The starting design is a nanobody aimed at the spore protease YyaC from Eubacteriales. Its CDR1 and CDR2 lie mostly against target loops, while CDR3 and part of the framework cover a hydrophobic helical surface.

Target sequence: MESTTIYRENAAEQISEQLKPLLSRDIVLLCIGTENVTGDSLGPRVGTLIQNKMKRPLLVYGYEGCNVNAQNLVLAYDMVRVMHPEKQIVVIDAAVGDNEEVGCVQIHKGGIMPGAATNKNLPQVGDVSILGVVSKRGCQDFYSSHSDRVMLVEKMAETIAESIIMSA

Starting nanobody: EVQLVESGGGLVQPGGSLRLSCAASGRTSDIYNMGWFRQAPGQEREFVALILIGTGATDYSDSAKGRFTISRDNAKNTVYLQMNSLKPEDTGVYFCAAFALGDEVYLYWGQGTQVTVSS

Folding the sequences together gives this model.
């Protein structure tokens, strides 16, 4: 697992260096989250940014206005595999971690475990995962400012999107 | 519920062209992508092309790439498949498909339109 803080000056470049050896030529992005839940809005925001910034369209599932979230993820993943049977699926999702991990982007070879927060043992989703740690584990924080979480998610989404564009 | 209506099939000589249309109606707000599959007699249905409605990103099978172009008219909820340099191997029933992704996930199919490329 590779981890990079978004506050580093060249964070997108560093993340891109971690991604390139894991990515195939033919990828599909699966951006997981719910846009109207700030801590869960990372994936949809990344999807939207990539759509707006790339002139060569990537295959992106999940963006603002059309989310892939916990309610539809398993079926959506199955359908993406049917529609794109030979493509590598790269997952973007928000995560929680220790306090020192907040603001870091973590790159994993392999997918995510859907429903981990609900203690369900579901199959892995995806082939490569990009996780943004948006909050401390435990969810006990009473956020003192909504704008601080919004700004973190926005900066993280911009960093992840730029790194994907540099790697694709 | 989504209904898909294909049109534009027909008989064409090898090397010719056809333009297929697929109009979506009903609850179309959840449609994420639309595309084309085809089925020759005795064969399984195979992927031809798709387009993501929100982004315009496209994907093609190896057999379609370079000869076929998928496009869209979002105002009409319609996608098109321009098929050029047609070969007898392209003969089959062409089905429109729509992948809906919202609160529920569905894959909708049209009834198909026949394309025949005869030597």
């Amino acid at each position: 697992m590779e981890s990079t803080t978004i506050y580093r000056e060249n964070a997108a470049e560093q993340i891109s260096e971690q991604l390139k050896p894991l990515l195939s030529r033919d990828i599909v992005l699966l951006c997981i989250g719910t846009e109207n839940v700030t801590g869960d809005s990372l994936g949809p925001r990344v999807g939207t940014l990539i759509q707006n910034k790339m002139k060569r369209p990537l295959l992106v599932y999940g963006y603002e206005g059309c989310n892939v979230n916990a309610q539809n993820l398993v079926l959506a993943y199955d359908m993406v595999r049917v529609m794109h049977p030979e493509k590598q699926i790269v997952v973007i999702d928000a995560a929680v971690g220790d306090n020192e991990e907040v603001g870091c982007v973590q790159i994993h070879k392999g997918g995510i475990m859907p429903g981990a927060a609900t203690n369900k043992n579901l199959p892995q989703v995806g082939d490569v995962s990009i996780l943004g740690v948006v909050s401390k584990r435990g969810c006990q924080d009473f956020y003192s400012s909504h704008s601080d979480r919004v700004m973190l998610v926005e900066k993280m989404a911009e960093t992840i999107a730029e790194s994907i564009i540099m790697s694709a | 519920e989504v209904q898909l209506v294909e049109s534009g099939g027909g008989l064409v000589q090898p090397g010719g062209s056809l333009r297929l249309s697929c109009a979506a109606s009903g609850r179309t707000s959840d449609i994420y992508n639309m595309g084309w599959f085809r089925q020759a007699p005795g064969q399984e249905r195979e992927f031809v092309a798709l387009i993501l409605i929100g982004t315009g990103a496209t994907d093609y099978s190896d057999s379609a790439k370079g000869r076929f172009t998928i496009s869209r008219d979002n105002a009409k909820n319609t996608v098109y498949l321009q098929m050029n340099s047609l070969k007898p191997e392209d003969t089959g029933v062409y089905f429109c498909a729509a992948f809906a992704l919202g609160d529920e996930v569905y894959l909708y199919w049209g009834q198909g339109t026949q394309v025949t490329v005869s030597s």

Residues are numbered sequentially along each chain, not by an antibody scheme. Every structure and outcome here comes from computational prediction rather than measurement. Each candidate makes replacements in the current lead, which at first is the starting nanobody.

## F99->L

Binder F99, in CDR3, rests against target Y61 and M79. What does F99->L do to affinity?

It sharply lowers predicted affinity, and the nanobody can no longer be placed reliably. With these neighbours, leucine may fill the space less well than the aromatic ring.

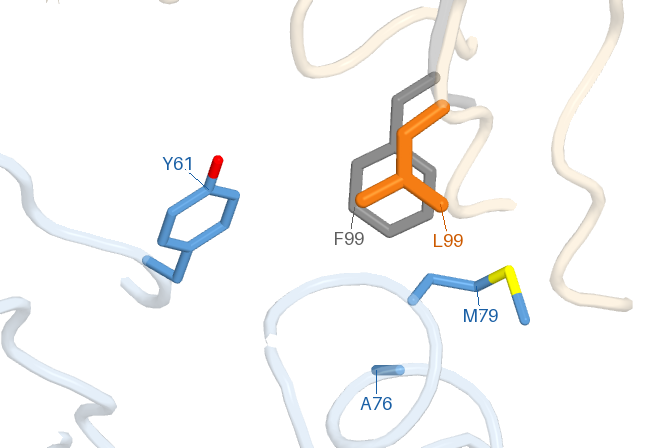
F99->L beside target Y61, A76 and M79, with the old side chain gray, the new one orange and target residues blue. Only one of the repeated predictions is pictured each time, with dashes for its possible hydrogen bonds; only those that persist from model to model count as bonds in the text.

## N33->P

In CDR1, N33 hydrogen-bonds to target Y61. Does N33->P retain, exceed or fall short of the current lead's binding?

It is predicted to fall short, with no dependable bound arrangement. Proline restricts the backbone, which may distort the loop.

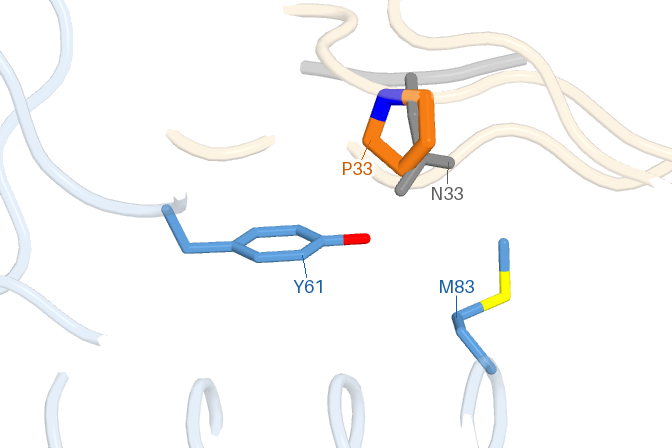
N33->P near target Y61 and M83.

## Y32->V and D59->Y

Binder Y32 hydrogen-bonds to the target backbone at V60 and G62, while binder D59 hydrogen-bonds to target H84 and forms a salt bridge with K87. Would Y32->V with D59->Y compromise the hold?

Yes, severely, according to the prediction, which settles on no clear complex. Valine lacks the hydroxyl and tyrosine the charge, so either loss could be responsible.

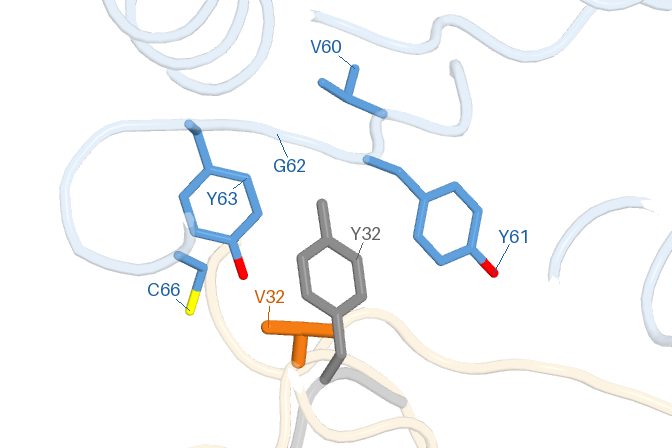
Y32->V among target V60, Y61, G62, Y63 and C66.

## N33->G

What does N33->G, which removes the side chain bonded to target Y61, do to affinity?

It raises predicted affinity, and this candidate becomes the current lead. G33 makes no lasting contact, but binder L52 now reaches target Y61 and binder L101 reaches target V68, while binder L107 leaves target M79. A smaller residue may let the surrounding loops settle closer.

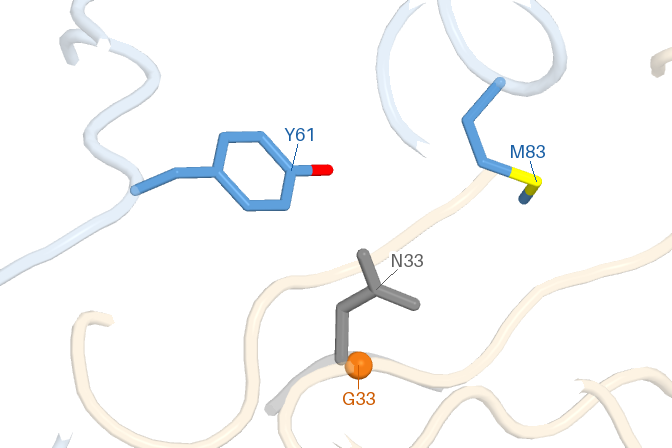
N33->G near target Y61 and M83.

## Y32->P

Besides bonding to the target backbone, Y32 nestles against target Y61, Y63 and C66. Does Y32->P match, beat or trail the current lead?

It trails far behind in predicted binding, and its placement is uncertain. Proline can supply neither the ring's broad surface nor the hydroxyl, and may also bend CDR1.

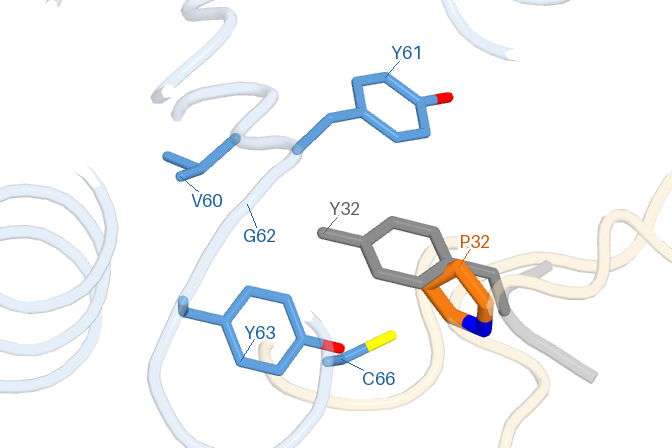
Y32->P among target V60, Y61, G62, Y63 and C66.

## T55->S and L107->I

T55 in CDR2 touches target Q51, and L107 in CDR3 currently has no consistent partner. Would T55->S with L107->I loosen the hold?

Unlikely: the modelled hold tightens, and both replacements carry forward. S55 still meets Q51, while I107 lies against target M79 and M83. Isoleucine's branching may suit these flexible, nonpolar methionines, though this candidate cannot divide the credit.

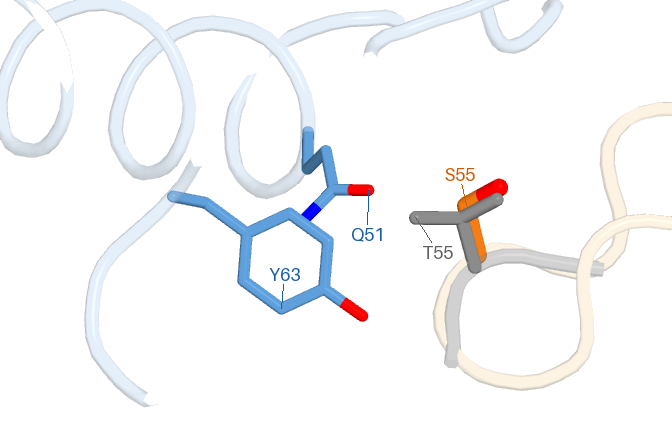
T55->S beside target Q51 and Y63.

## L50->I and S55->T

In CDR2, L50 contacts target M83 and H84, and S55 contacts target Q51. What do L50->I and S55->T do to affinity?

They lower predicted affinity greatly. I50 keeps M83 but loses H84, and T55 stays on Q51. Binder G102 loses its backbone hydrogen bond to target N72. New contacts, from binder F37 to target V82 and binder L101 to target C66, apparently fail to compensate.

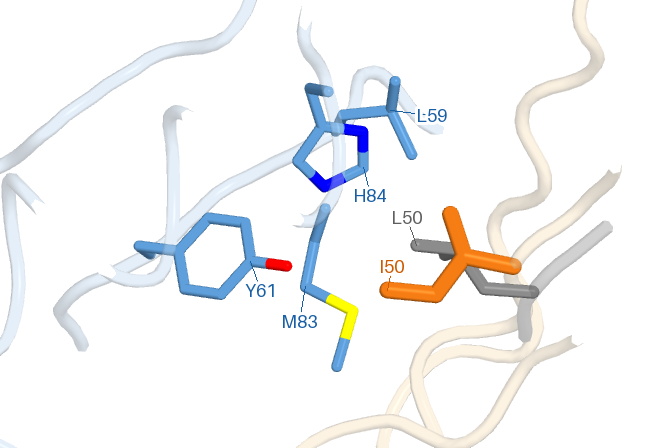
L50->I among target L59, Y61, M83 and H84.

## Y32->F and L101->P

Y32 bonds to the target backbone, and L101 in CDR3 leans on target V68 and M79. Does Y32->F with L101->P preserve, surpass or fall below the current lead's binding?

Predicted binding falls far below, leaving no trustworthy complex to inspect. Phenylalanine keeps the ring but drops the hydroxyl, while proline shortens a hydrophobic side chain and constrains CDR3. Either could matter.

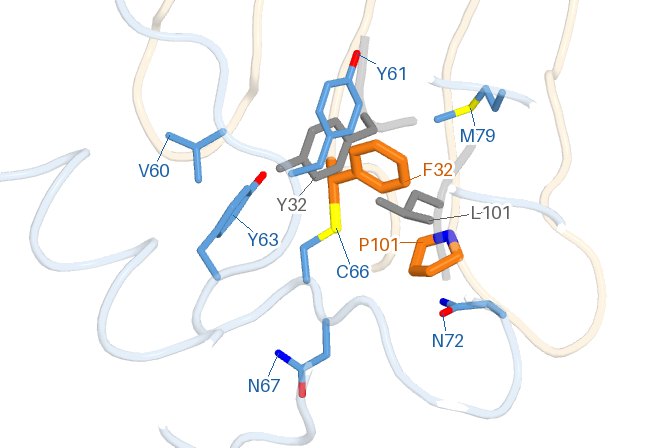
Y32->F and L101->P with target residues including V60, Y61, Y63, C66 and M79.

## L50->D and G102->L

L50 sits against target M83 and H84, and the backbone of G102 hydrogen-bonds to target N72. Would L50->D with G102->L weaken the grip?

Yes, the expected grip is much weaker, and no convincing docking emerges. Burying a charge beside methionine is probably costly, and leucine may disturb a turn that glycine permits.

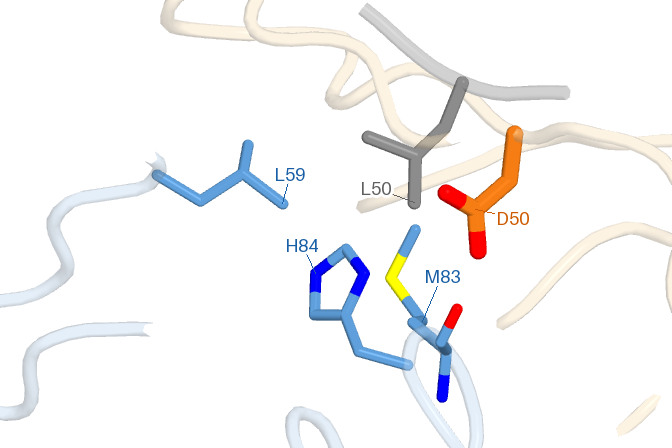
L50->D beside target L59, M83 and H84.

## Y32->L and I107->L

Y32 engages the target loop from V60 to C66, and I107 covers target M79 and M83. What happens to affinity with Y32->L and I107->L?

Computed affinity drops steeply. L32 keeps only C66 and makes neither backbone bond, L107 has no stable contact, and binder S55 leaves target Q51. Although binder F37 and L101 pick up target V82 and C66 respectively, thinning two contact patches at once likely outweighs that.

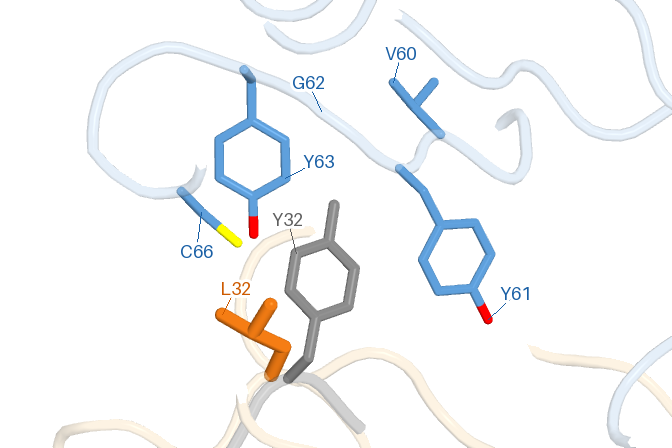
Y32->L among target V60, Y61, G62, Y63 and C66.

## L50->I

L50 spans target M83 and H84. Does L50->I alone retain, exceed or fall short of the current lead's binding?

It falls short in the prediction. I50 again loses H84, while binder L101 gains target C66. Since the two side chains are the same size, shape seems to matter. The setback is smaller than when S55->T came along, suggesting that threonine added a cost there.

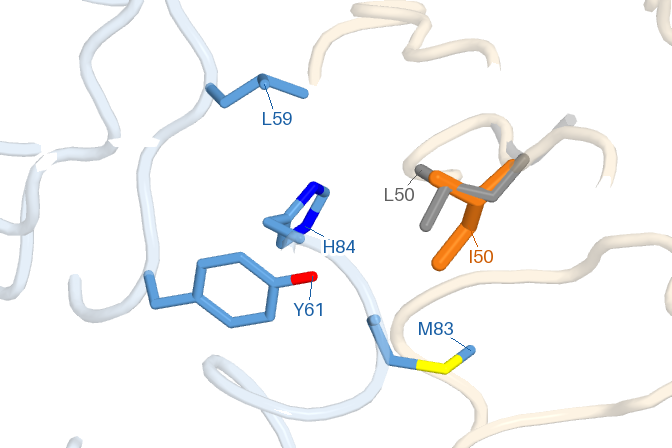
L50->I with target L59, Y61, M83 and H84.

## F99->L and A100->V

In CDR3, F99 now contacts target Y61, M79 and M83, while A100 only grazes M79. Would F99->L with A100->V compromise the hold?

Probably not: the predicted hold strengthens, and the pair joins the current lead. L99 keeps both methionines but not Y61, and V100 still just brushes M79. Binder L50 leaves target H84, and binder D59 sits less snugly against target K87.

These contacts do not explain the gain. F99->L alone fared badly in the starting design, so valine or the intervening replacements may shape a loop that accommodates it.

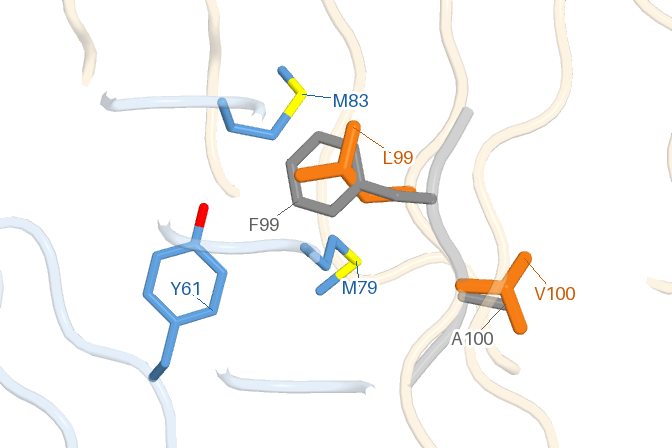
F99->L and A100->V near target Y61, M79 and M83.

## S55->L and A57->W

In CDR2, S55 meets target Q51 and A57 meets target P57. What do S55->L and A57->W do to affinity?

They cut predicted affinity substantially. Both contacts persist and W57 adds target R56, but binder D59 loses its hydrogen bond to target H84. The extra bulk may push CDR2 out of alignment.

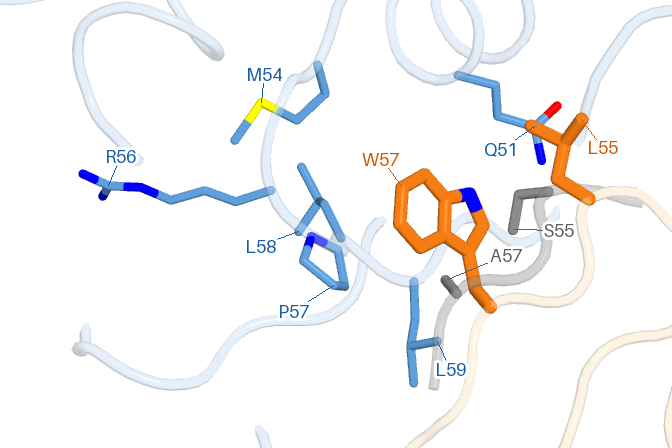
S55->L and A57->W with target Q51, M54, R56, P57, L58 and L59.

## L52->Y and L101->V

L52 in CDR2 lies on target L59 and Y61, and L101 on target V68, A76 and M79. Does L52->Y with L101->V equal, outdo or lag the current lead?

Its modelled binding lags badly, with no well-defined position on the target. Tyrosine may crowd one site, or valine may be too short for the other.

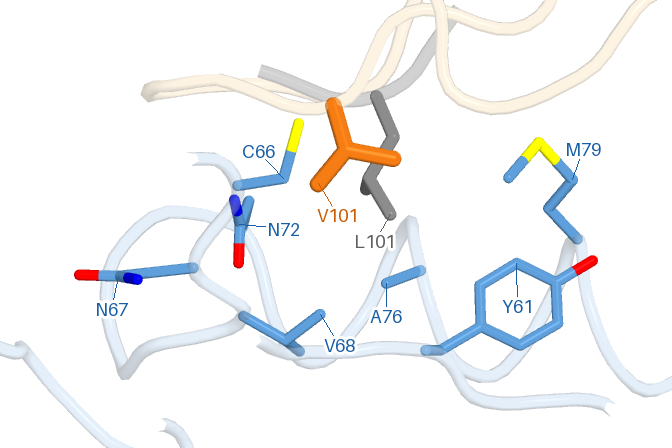
L101->V with target residues including V68, N72, A76 and M79.

## S55->R and I107->L

S55 touches target Q51, and I107 touches target M79 and M83. Would S55->R with I107->L undermine the hold?

Yes, the hold is predicted to weaken. R55 adds a hydrogen bond to the Q51 backbone, L107 keeps both methionines, and binder L50 and D59 regain packing against target H84 and K87. However, binder L99 loses M83, binder L101 loses M79, and binder D62 approaches the similarly negative target E86. Looser CDR3 packing and repulsion may outweigh the gains.

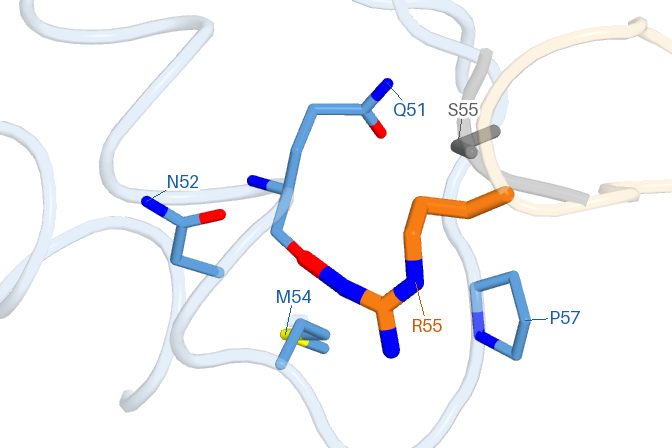
S55->R beside target Q51, N52, M54 and P57.

## D59->H and I107->F

Binder D59 touches target L59, bonds to H84 and pairs with K87, while binder I107 rests on the two target methionines. How do D59->H and I107->F affect affinity?

Predicted affinity plunges, and the binding geometry is unresolved. Histidine cannot replace the negative charge facing lysine, and phenylalanine may be too large for its site.

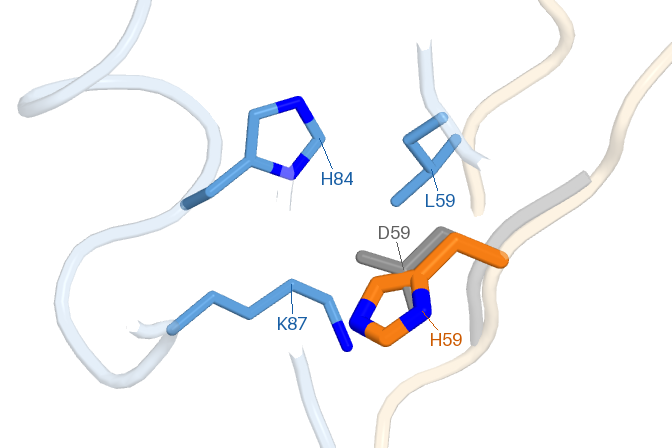
D59->H, with the variant laid onto the earlier design's pose, near target L59, H84 and K87.

## G33->A and G54->N

G33 has no regular partner, and G54 in CDR2 only skims target Y63. Does G33->A with G54->N retain, exceed or fall short of the current lead's binding?

It exceeds it in the prediction, and both replacements stay. N54 hydrogen-bonds to Y63, and A33 lightly touches target Y61 and M83. Binder F47, L50 and D59 gain packing against target P85, H84 and K87 respectively, while binder S55, L101 and G102 ease away from target Q51, M79 and N72. The new hydrogen bond plausibly helps, but alanine may also steady CDR1.

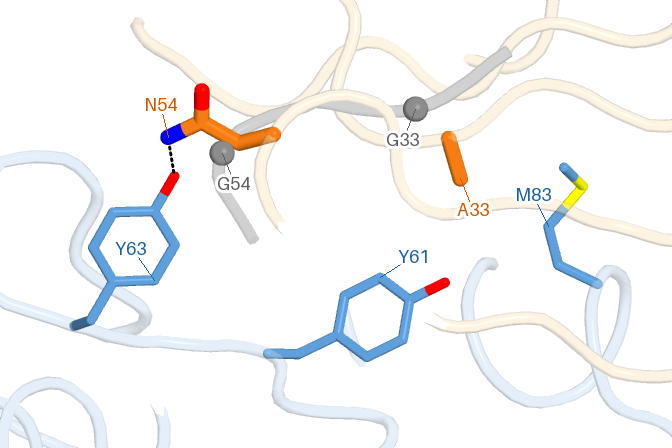
G33->A and G54->N near target Y61, Y63 and M83.

## S55->Q and A97->W

S55 now only brushes target Q51, P57 and L58, while A97, at the base of CDR3, contacts target M83. Would S55->Q with A97->W compromise the hold?

Yes, the computed hold is far weaker. Q55 meets Q51, W97 stays on M83, and binder G102 recovers its bond to target N72. But binder F37, F47 and L99 lose target M83, P85 and Y61 respectively, suggesting that added bulk props the surfaces apart.

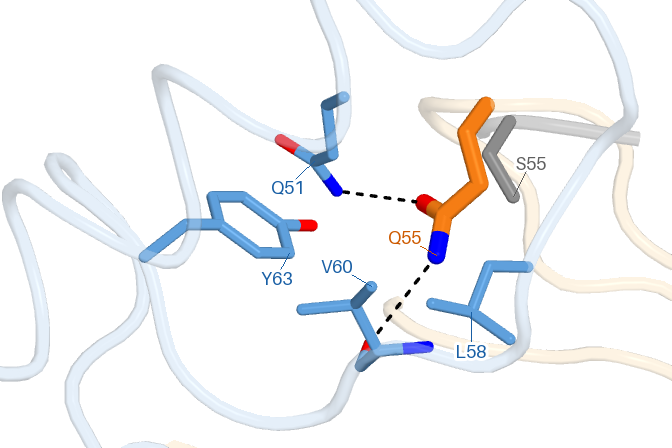
S55->Q beside target Q51, L58, V60 and Y63.

## What YyaC wants from a binder

The best design is the candidate that added G33->A and G54->N. Relative to the start, it carries N33->A, G54->N, T55->S, F99->L, A100->V and L107->I. It is predicted to bind far better, with a confidently modelled interface.

Final nanobody: EVQLVESGGGLVQPGGSLRLSCAASGRTSDIYAMGWFRQAPGQEREFVALILINSGATDYSDSAKGRFTISRDNAKNTVYLQMNSLKPEDTGVYFCAALVLGDEVYIYWGQGTQVTVSS

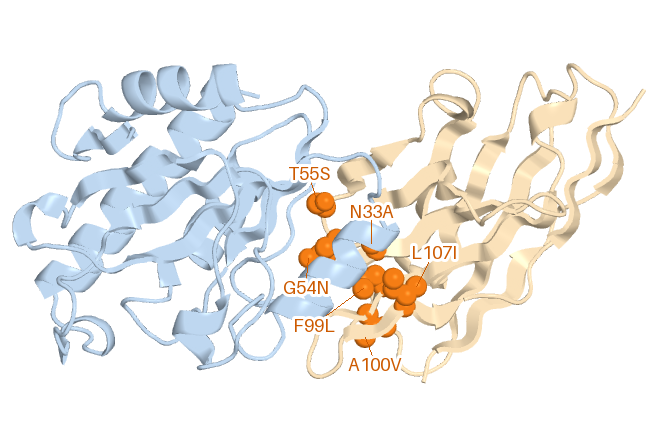
The final complex, with the target pale blue, the binder pale orange and side chains that differ from the start as orange spheres.

The predictions favor closely fitted hydrophobic side chains around target M79 and M83, supplied here by binder F37, L50, A97, L99, V105 and I107. Leucine suits binder position 50 better than isoleucine. Leucine at 99 depends on context, appearing in an improved design only alongside V100 and the earlier replacements.

Along the target loops, they favor specific polar partners: tyrosine at binder position 32 for the backbone of target V60 and G62, aspartate at 59 for target H84 and K87, and possibly asparagine at 54 for target Y63. Small residues do best at binder positions 33, 55 and 57, and leucines remain at 52 and 101.

The predictions disfavor proline in the contacting loops, a charge at binder position 50, and large aromatics at 52, 57, 97 or 107. Most of these warnings come from paired replacements, so they apply most firmly to the combinations tried.